Engineer: The target is a protein from Algoriphagus annotated as an outer membrane insertion C-terminal signal, possibly a single domain of it: MKKTLTIFFFLFGLIATAKAQVSAGVDIFSSDTFVTIGTNPDNDLFGEGRISTGGDIGIELMGGYNLIKKQDVNFYLGLGLGVNDDRRGNDFYIGVPFGLLVKPFGGAPNLGLVLEAAPIIPDETDSYFRAGFGFKYTFR

The starting design is a 77-residue minibinder: SEREIKEFIRDGLKAALDLIAEAISEMEKQIAELEADDDDPDKDDKIAQNKIWLAFTKEKRDKAQQELDAVIAELNQ

Predicted complex (target, then binder):
């Protein structure tokens, strides 16, 4: 338990203080909930790792590009690759997420809201749409 | 190990709930500022819209809490 927290804080400390701006958050989608860690979502190109919070472990890596950046709103398009555990094994999928990062809080400028939708194209099952709402904090 | 991954998820959900609580606090602050602004002709519409977003955010807080409770229950087995 303490080892996991120590590793987590150590990694955040190194990233936040040395070289890269980091974000952390949660995505609450219609089909799943993910905890997330990524790079600065205000970069033209940004990355995000996502871990499913369900009983079975799911992982998604997402790369995004901000097509429109305004003062309080970014519109991005991305590509996600992931694996879900299903009852028979792993099911790989591709996602094409698009969304808005909204930063509406002048008093808390590092706090953002995310609206994201994605077609999800699994290897072994039918395609579906995933949509949700997220919260993101960017360490600057 | 699987347990260590679930502990990471638990800690991530705790952090997420703190983040959602901050978002709720900021939304409540914005509503209070709008209520005090007698000069905005659109204030009633803005307040109603912010209250819809606040209710939606509280729903997501409740969902994230359910996820945390489930992970804690799994870790206690």
């Amino acid at each position: 338990m303490k080892k996991t927290l120590t590793i987590f804080f150590f990694l955040f400390g190194l990233i936040a203080t040395a070289k890269a701006q980091v974000s952390a958050g949660v995505d609450i989608f219609s089909s799943d909930t993910f905890v997330t860690i990524g790079t600065n979502p205000d970069n033209d190109l940004f990355g995000e790792g996502r871990i499913s919070t369900g009983g079975d472990i799911g992982i998604e890596l997402m790369g995004g590009y901000n097509l429109i950046k305004k003062q309080d709103v970014n519109f991005y398009l991305g590509l996600g690759l992931g694996v879900n555990d299903d009852r028979r094994g792993n099911d790989f999928y591709i996602g094409v997420p698009f969304g808005l990062l909204v930063k509406p809080f002048g008093g808390a400028p590092n706090l953002g809201l995310v609206l994201e939708a994605a077609p999800i194209i699994p290897d072994e099952t039918d395609s579906y749409f995933r949509a949700g709402f997220g919260f993101k904090y960017t360490f600057r | 190990s699987e347990r260590e991954i679930k502990e990471f998820i638990r800690d991530g959900l705790k952090a997420a709930l703190d983040l959602i609580a901050e978002a709720i606090s900021e939304m409540e602050k914005q509503i209070a500022e709008l209520e005090a602004d007698d000069d905005d002709p659109d204030k009633d519409d803005k307040i109603a819209q912010n209250k819809i977003w606040l209710a939606f955010t509280k729903e997501k807080r409740d969902k994230a809490q359910q996820e945390l409770d489930a992970v804690i229950a799994e870790l206690n087995q």

How does it sit?

Analyst: Two helices lie against a largely hydrophobic face of the target's strands and loops. The first runs from the target's Ile57 past Val35 and Phe135 to Phe105, and the second covers its Leu115, Phe133 and Ile28. Every structure and shift in binding here is calculated, not measured.

Engineer: What about E22Q with A23G in the binder's first helix? Glu22 touches the target's Leu111, and Ala23 its Phe105 and Phe135.

Analyst: The pair is predicted to diminish binding sharply, leaving no reliable docking position. Glycine removes a methyl group from between aromatic rings and tends to loosen helices, but the lost charge could also matter.

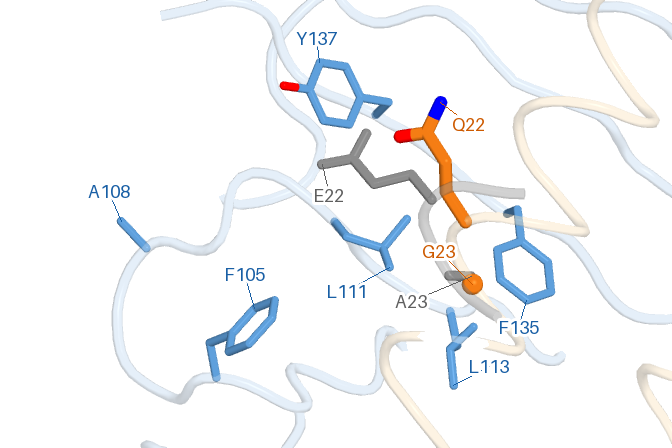
E22Q and A23G near the target's Phe105, Leu111 and Phe135, with old side chains gray, new ones orange and target residues blue. In every panel, a dashed line is a polar contact in that particular model; the text counts only contacts that most of the models share.

Engineer: And V71L? Val71, in the second helix, only grazes the target's Thr53.

Analyst: The modelled interface deteriorates. Leucine finds no stable partner. The binder's Ile20 gains the target's Val26, but its Gln30 loses a hydrogen bond to the target's Pro104 backbone, so the helices may shift slightly.

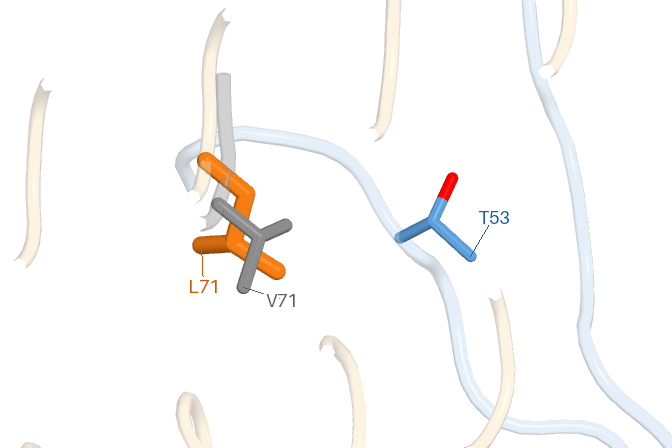
V71L beside the target's Thr53.

Engineer: Take F8H with R10F. The binder's Phe8 rests on the target's Ile51, while Arg10 has no lasting contact.

Analyst: The predicted effect is strongly negative, and the binder's placement becomes uncertain. Histidine is a polar partner for isoleucine, and Phe10 may leave a greasy ring exposed. Either could be responsible.

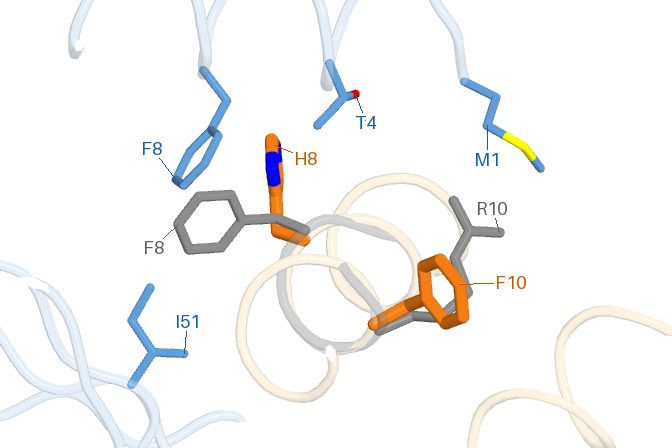
F8H and R10F laid onto the earlier design's pose, with the target's Met1, Thr4, Phe8 and Ile51.

Engineer: What does E26N do? Glu26 lies against the target's loop residues Phe105 and Ala108.

Analyst: It is predicted to be very damaging, with no dependable binding geometry. Asparagine is shorter, uncharged and less suited to a helix, so it may both lose reach and unsettle the backbone.

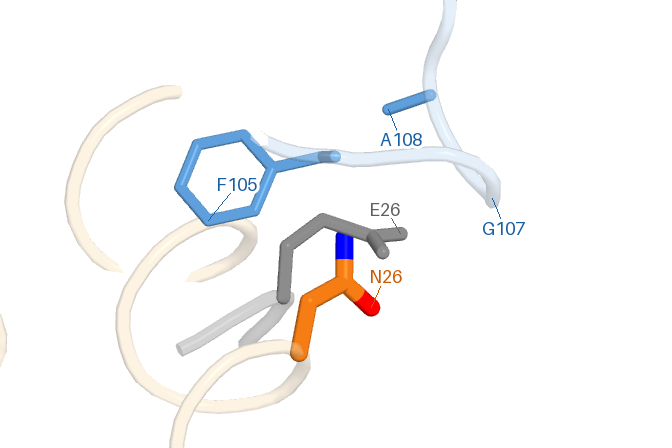
E26N with the target's Phe105, Gly107 and Ala108.

Engineer: Suppose I5L goes with A23L. Ile5 meets the target's Ile57, and Ala23 again faces its Phe105 and Phe135.

Analyst: The modelled interface deteriorates badly, and no trustworthy arrangement emerges. Leucine might fit poorly in alanine's place, though the reshaped side chain at position 5 could be the cause.

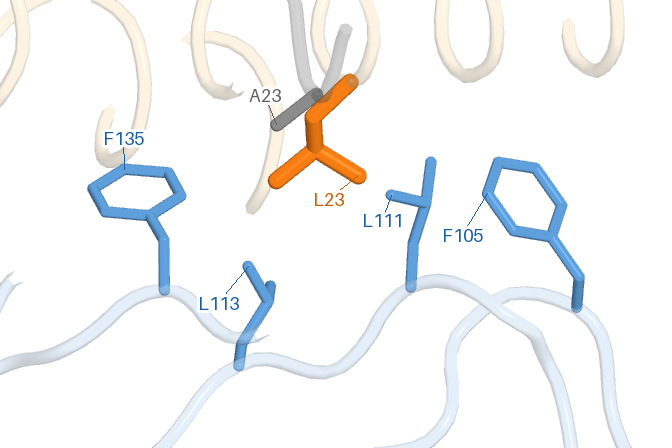
A23L among the target's Phe105, Leu111, Leu113 and Phe135.

Engineer: How about F8Y alone, at the ring touching the target's Ile51?

Analyst: It is predicted to diminish binding greatly, and the docking is unresolved. Only a hydroxyl is added, which suggests this spot dislikes polar groups. That would fit the histidine variant too.

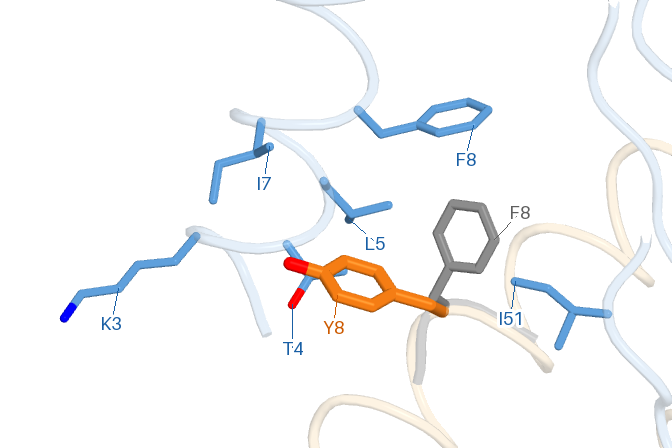
F8Y laid onto the earlier design's pose, with target residues including Thr4, Phe8 and Ile51.

Engineer: Consider I9V with T57S. The binder's Ile9 touches the target's Ile51 and Thr53, and its Thr57 touches the target's Phe135.

Analyst: Together they are predicted to boost binding greatly, and this variant becomes the current lead. Val9 keeps Thr53 but leaves Ile51, and Ser57 keeps Phe135. The binder's Met27 and Trp53 both gain the target's Leu113, and its Ile20 gains Val26. Trimming a methyl from each side chain may let the helices settle closer, though neither change can be credited alone.

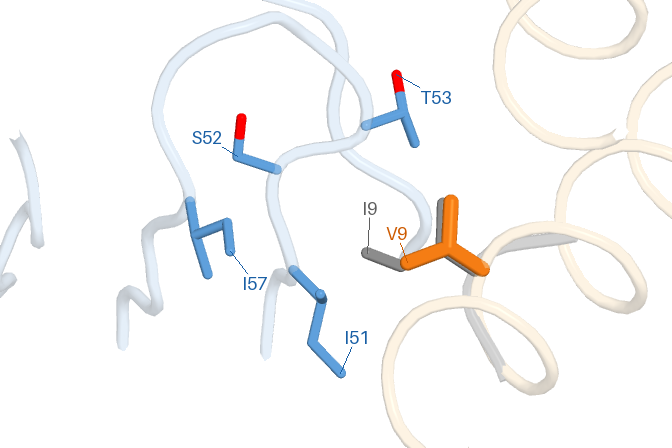
I9V with the target's Ile51, Ser52, Thr53 and Ile57.

Engineer: On that lead, what of L19E with Q30W? Leu19 contacts the target's Leu111, Phe135, Lys136 and Tyr137, and Gln30 its Phe105.

Analyst: The predicted effect is severely negative, with no credible placement. Glutamate puts a charge into mostly hydrophobic surroundings, which is probably costly despite the nearby lysine, but tryptophan may contribute.

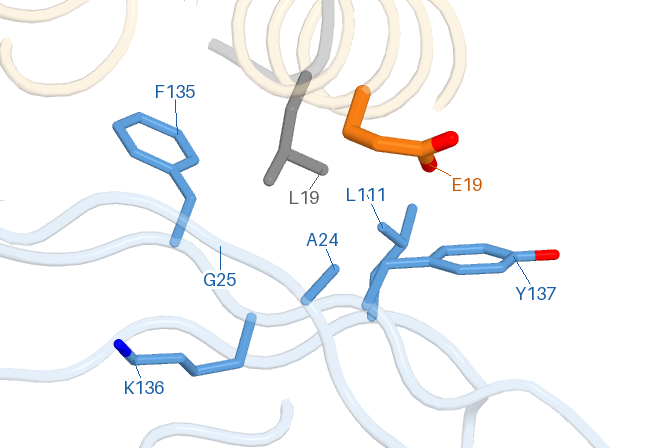
L19E with the target's Leu111, Phe135, Lys136 and Tyr137.

Engineer: And Q30W by itself, replacing the glutamine against the target's Phe105?

Analyst: Even alone it is predicted to be highly damaging. Trp30 lies on the target's Pro104 instead, and the binder's Lys63 picks up Ile28. The bulky ring may be unable to take glutamine's place on the loop. This variant still docks, hinting that Glu19 adds harm of its own in the pair.

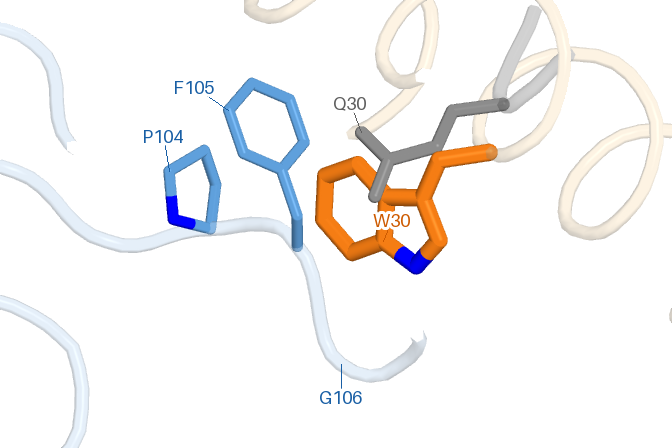
Q30W beside the target's Pro104, Phe105 and Gly106.

Engineer: What happens with L13I and M27S? Leu13 sits on the target's Val35 and Thr53, and Met27 on its Phe105 and Leu113.

Analyst: The modelled interface deteriorates drastically, and the binder has no well-defined position. Serine gives up a long nonpolar side chain, while isoleucine moves a branch next to the backbone. Either could spoil the fit.

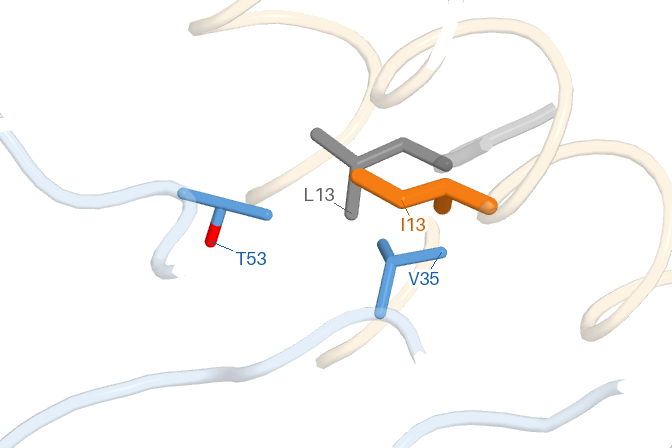
L13I with the target's Val35 and Thr53.

Engineer: In the second helix, Phe56 leans on the target's Phe133. What about F56I?

Analyst: It is predicted to be advantageous and joins the current lead. Ile56 keeps the same partner, so the contacts don't explain the gain. A compact aliphatic group may simply fit that ring better.

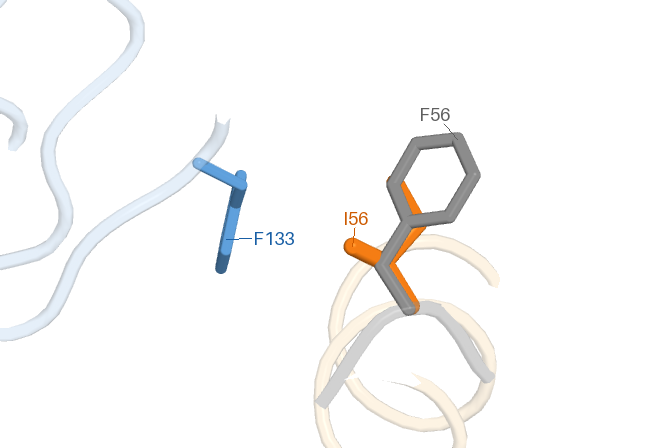
F56I against the target's Phe133.

Engineer: And W53M? The binder's Trp53 spans the target's Leu113, Leu115 and Phe133.

Analyst: That is predicted to diminish binding. Methionine holds Leu113 and Phe133 but loses Leu115, suggesting that the broad indole is needed to cover the patch.

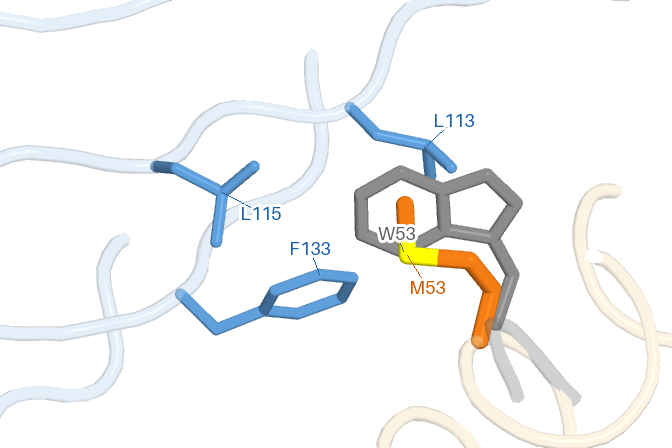
W53M with the target's Leu113, Leu115 and Phe133.

Engineer: Take L13V with I20V. Leu13 touches the target's Val35 and Thr53, and Ile20 its Val26 and Phe135.

Analyst: The predicted effect is heavily negative. Val13 loses Val35, Val20 loses Val26, and the binder's Glu22 leaves the target's Leu111. A new hydrogen bond from its Lys63 to the target's Phe29 backbone doesn't compensate. The valines seem too short, though their shares can't be separated.

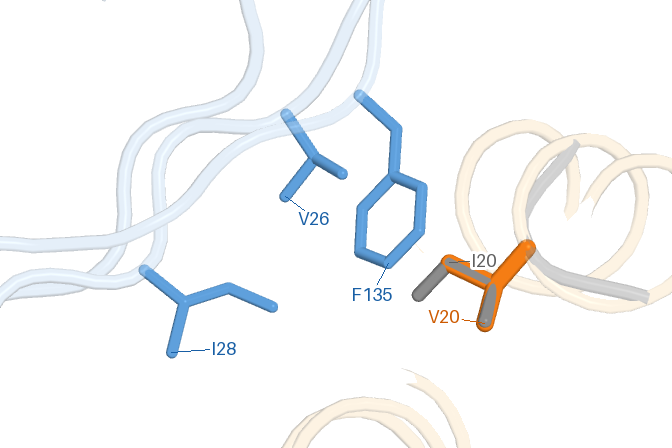
I20V with the target's Val26, Ile28 and Phe135.

Engineer: What about L13F, at that same leucine on Val35 and Thr53, with E67Q? Glu67 touches the target's Thr33.

Analyst: The modelled interface deteriorates greatly. Phe13 keeps Val35 but trades Thr53 for Thr33, and Gln67 only brushes the target's Thr33 and Gly54. The binder's Ile5 and Val9 gain the target's Met1 and Ile51, respectively, while its Leu19 loses Tyr137 and its Glu22 loses Leu111. The ring may displace the helix, but the glutamine could also be at fault.

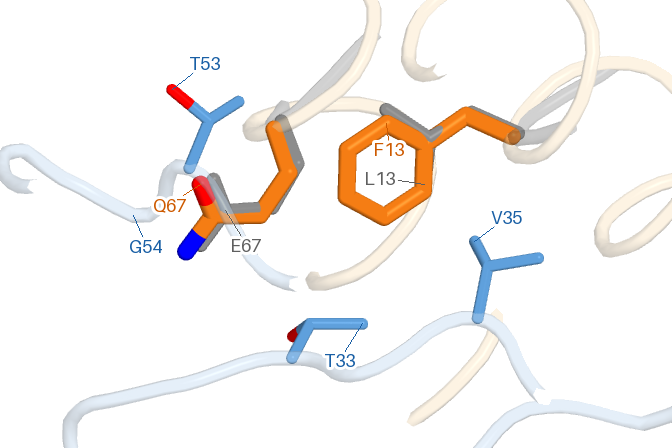
L13F and E67Q with the target's Thr33, Val35, Thr53 and Gly54.

Engineer: How do A23V and M27F fare? In the current lead, Ala23 touches only the target's Phe135, and Met27 its Phe105 and Leu113.

Analyst: They are predicted to boost binding, and both enter the current lead. Val23 adds the target's Phe105, Leu111 and Leu113, and Phe27 adds Pro104. Farther along, the binder's Glu2 reaches the target's Ile57, Lys6 hydrogen-bonds to the Gly55 backbone, and Val9 meets Ile51, although Leu19 loses Leu111 and Ile20 loses Val26. The pair probably fills the hydrophobic space beside Phe105 more completely.

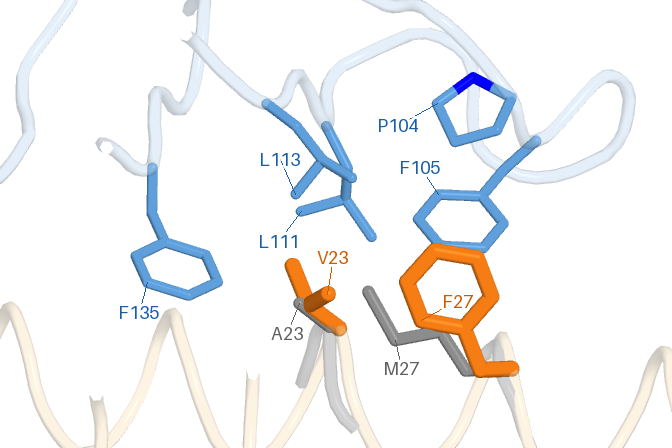
A23V and M27F with the target's Pro104, Phe105, Leu111, Leu113 and Phe135.

Engineer: And V9L, where the valine now touches the target's Ile51 and Thr53?

Analyst: It is predicted to be tolerated, with essentially no difference, so valine stays. Leu9 adds the target's Val35 and Ser52, but the new contacts made by the binder's Glu2 and Lys6 disappear. Gains and losses may cancel.

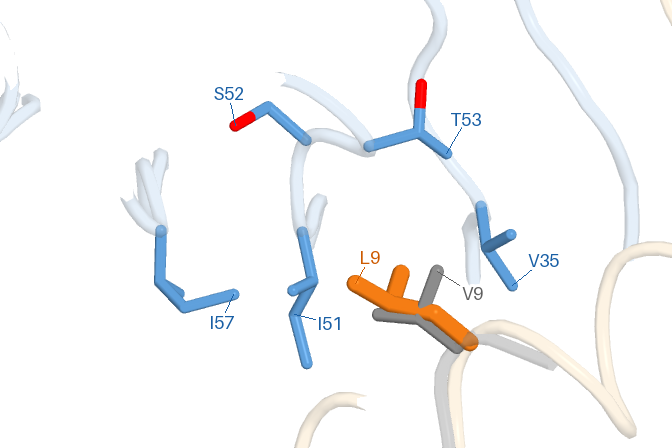
V9L with the target's Val35, Ile51, Ser52, Thr53 and Ile57.

Engineer: What of G12W with L19Y? Gly12 scarcely reaches the target's Val35, and Leu19 lies on its Phe135, Lys136 and Tyr137.

Analyst: The combination is predicted to be very damaging. Trp12 covers the target's Ala24, Val35, Thr36 and Ile37 and hydrogen-bonds to its Gly25 backbone, but Tyr19 keeps only Tyr137. The binder's Trp53 gains the target's Val102, while its Val9 loses Ile51. Either large ring might prop the helix away from the strands despite the added contacts.

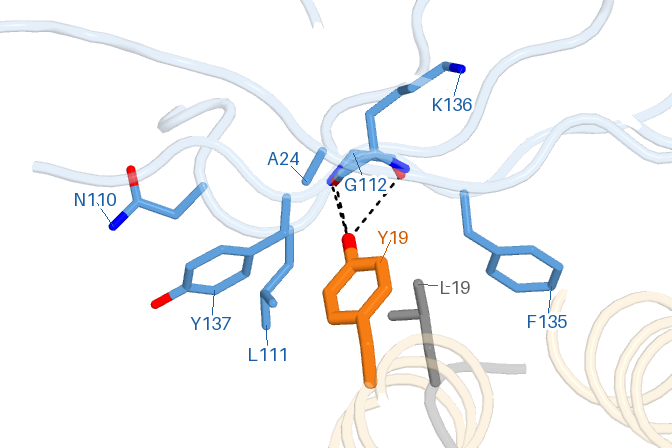
L19Y with target residues including Leu111, Phe135, Lys136 and Tyr137.

Engineer: Which design comes out best overall?

Analyst: The one carrying I9V, A23V, M27F, F56I and T57S. Its interface is modelled with confidence, and it is predicted to bind far better than the start. Its sequence is: SEREIKEFVRDGLKAALDLIAEVISEFEKQIAELEADDDDPDKDDKIAQNKIWLAISKEKRDKAQQELDAVIAELNQ

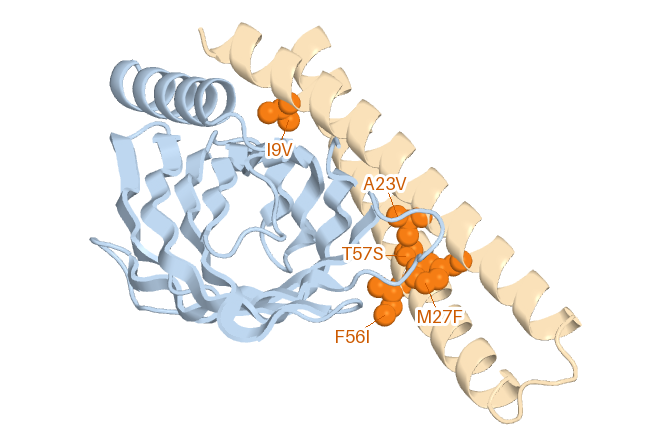
The whole final complex, with the target pale blue, the binder pale orange and side chains that differ from the start as orange spheres.

Engineer: So what does this target want from a binder?

Analyst: The predictions favor closely fitted nonpolar side chains. In the first helix, that means Phe8 against the target's Ile37 and Ile51, valine or leucine at 9, and Val23 with Phe27 beside its Phe105 and Leu113. Leu13 on the target's Val35, and Leu19 and Ile20 on its Phe135, look worth keeping, though they change only in paired variants. At the edge, the binder's Glu26 and Gln30 suit the Phe105 loop. The second helix favors broad Trp53 over the target's Leu113, Leu115 and Phe133, compact Ile56 on Phe133, and, as part of a pair, small Ser57 on Phe135.

The predictions argue against polar rings at binder position 8, asparagine at 26, tryptophan at 30, methionine at 53 and leucine at 71. Less certainly, they disfavor glycine or leucine at 23, a charge at 19 and large rings at 12, 13 or 19. Extra contacts appear to help only when the rest of the interface stays well seated.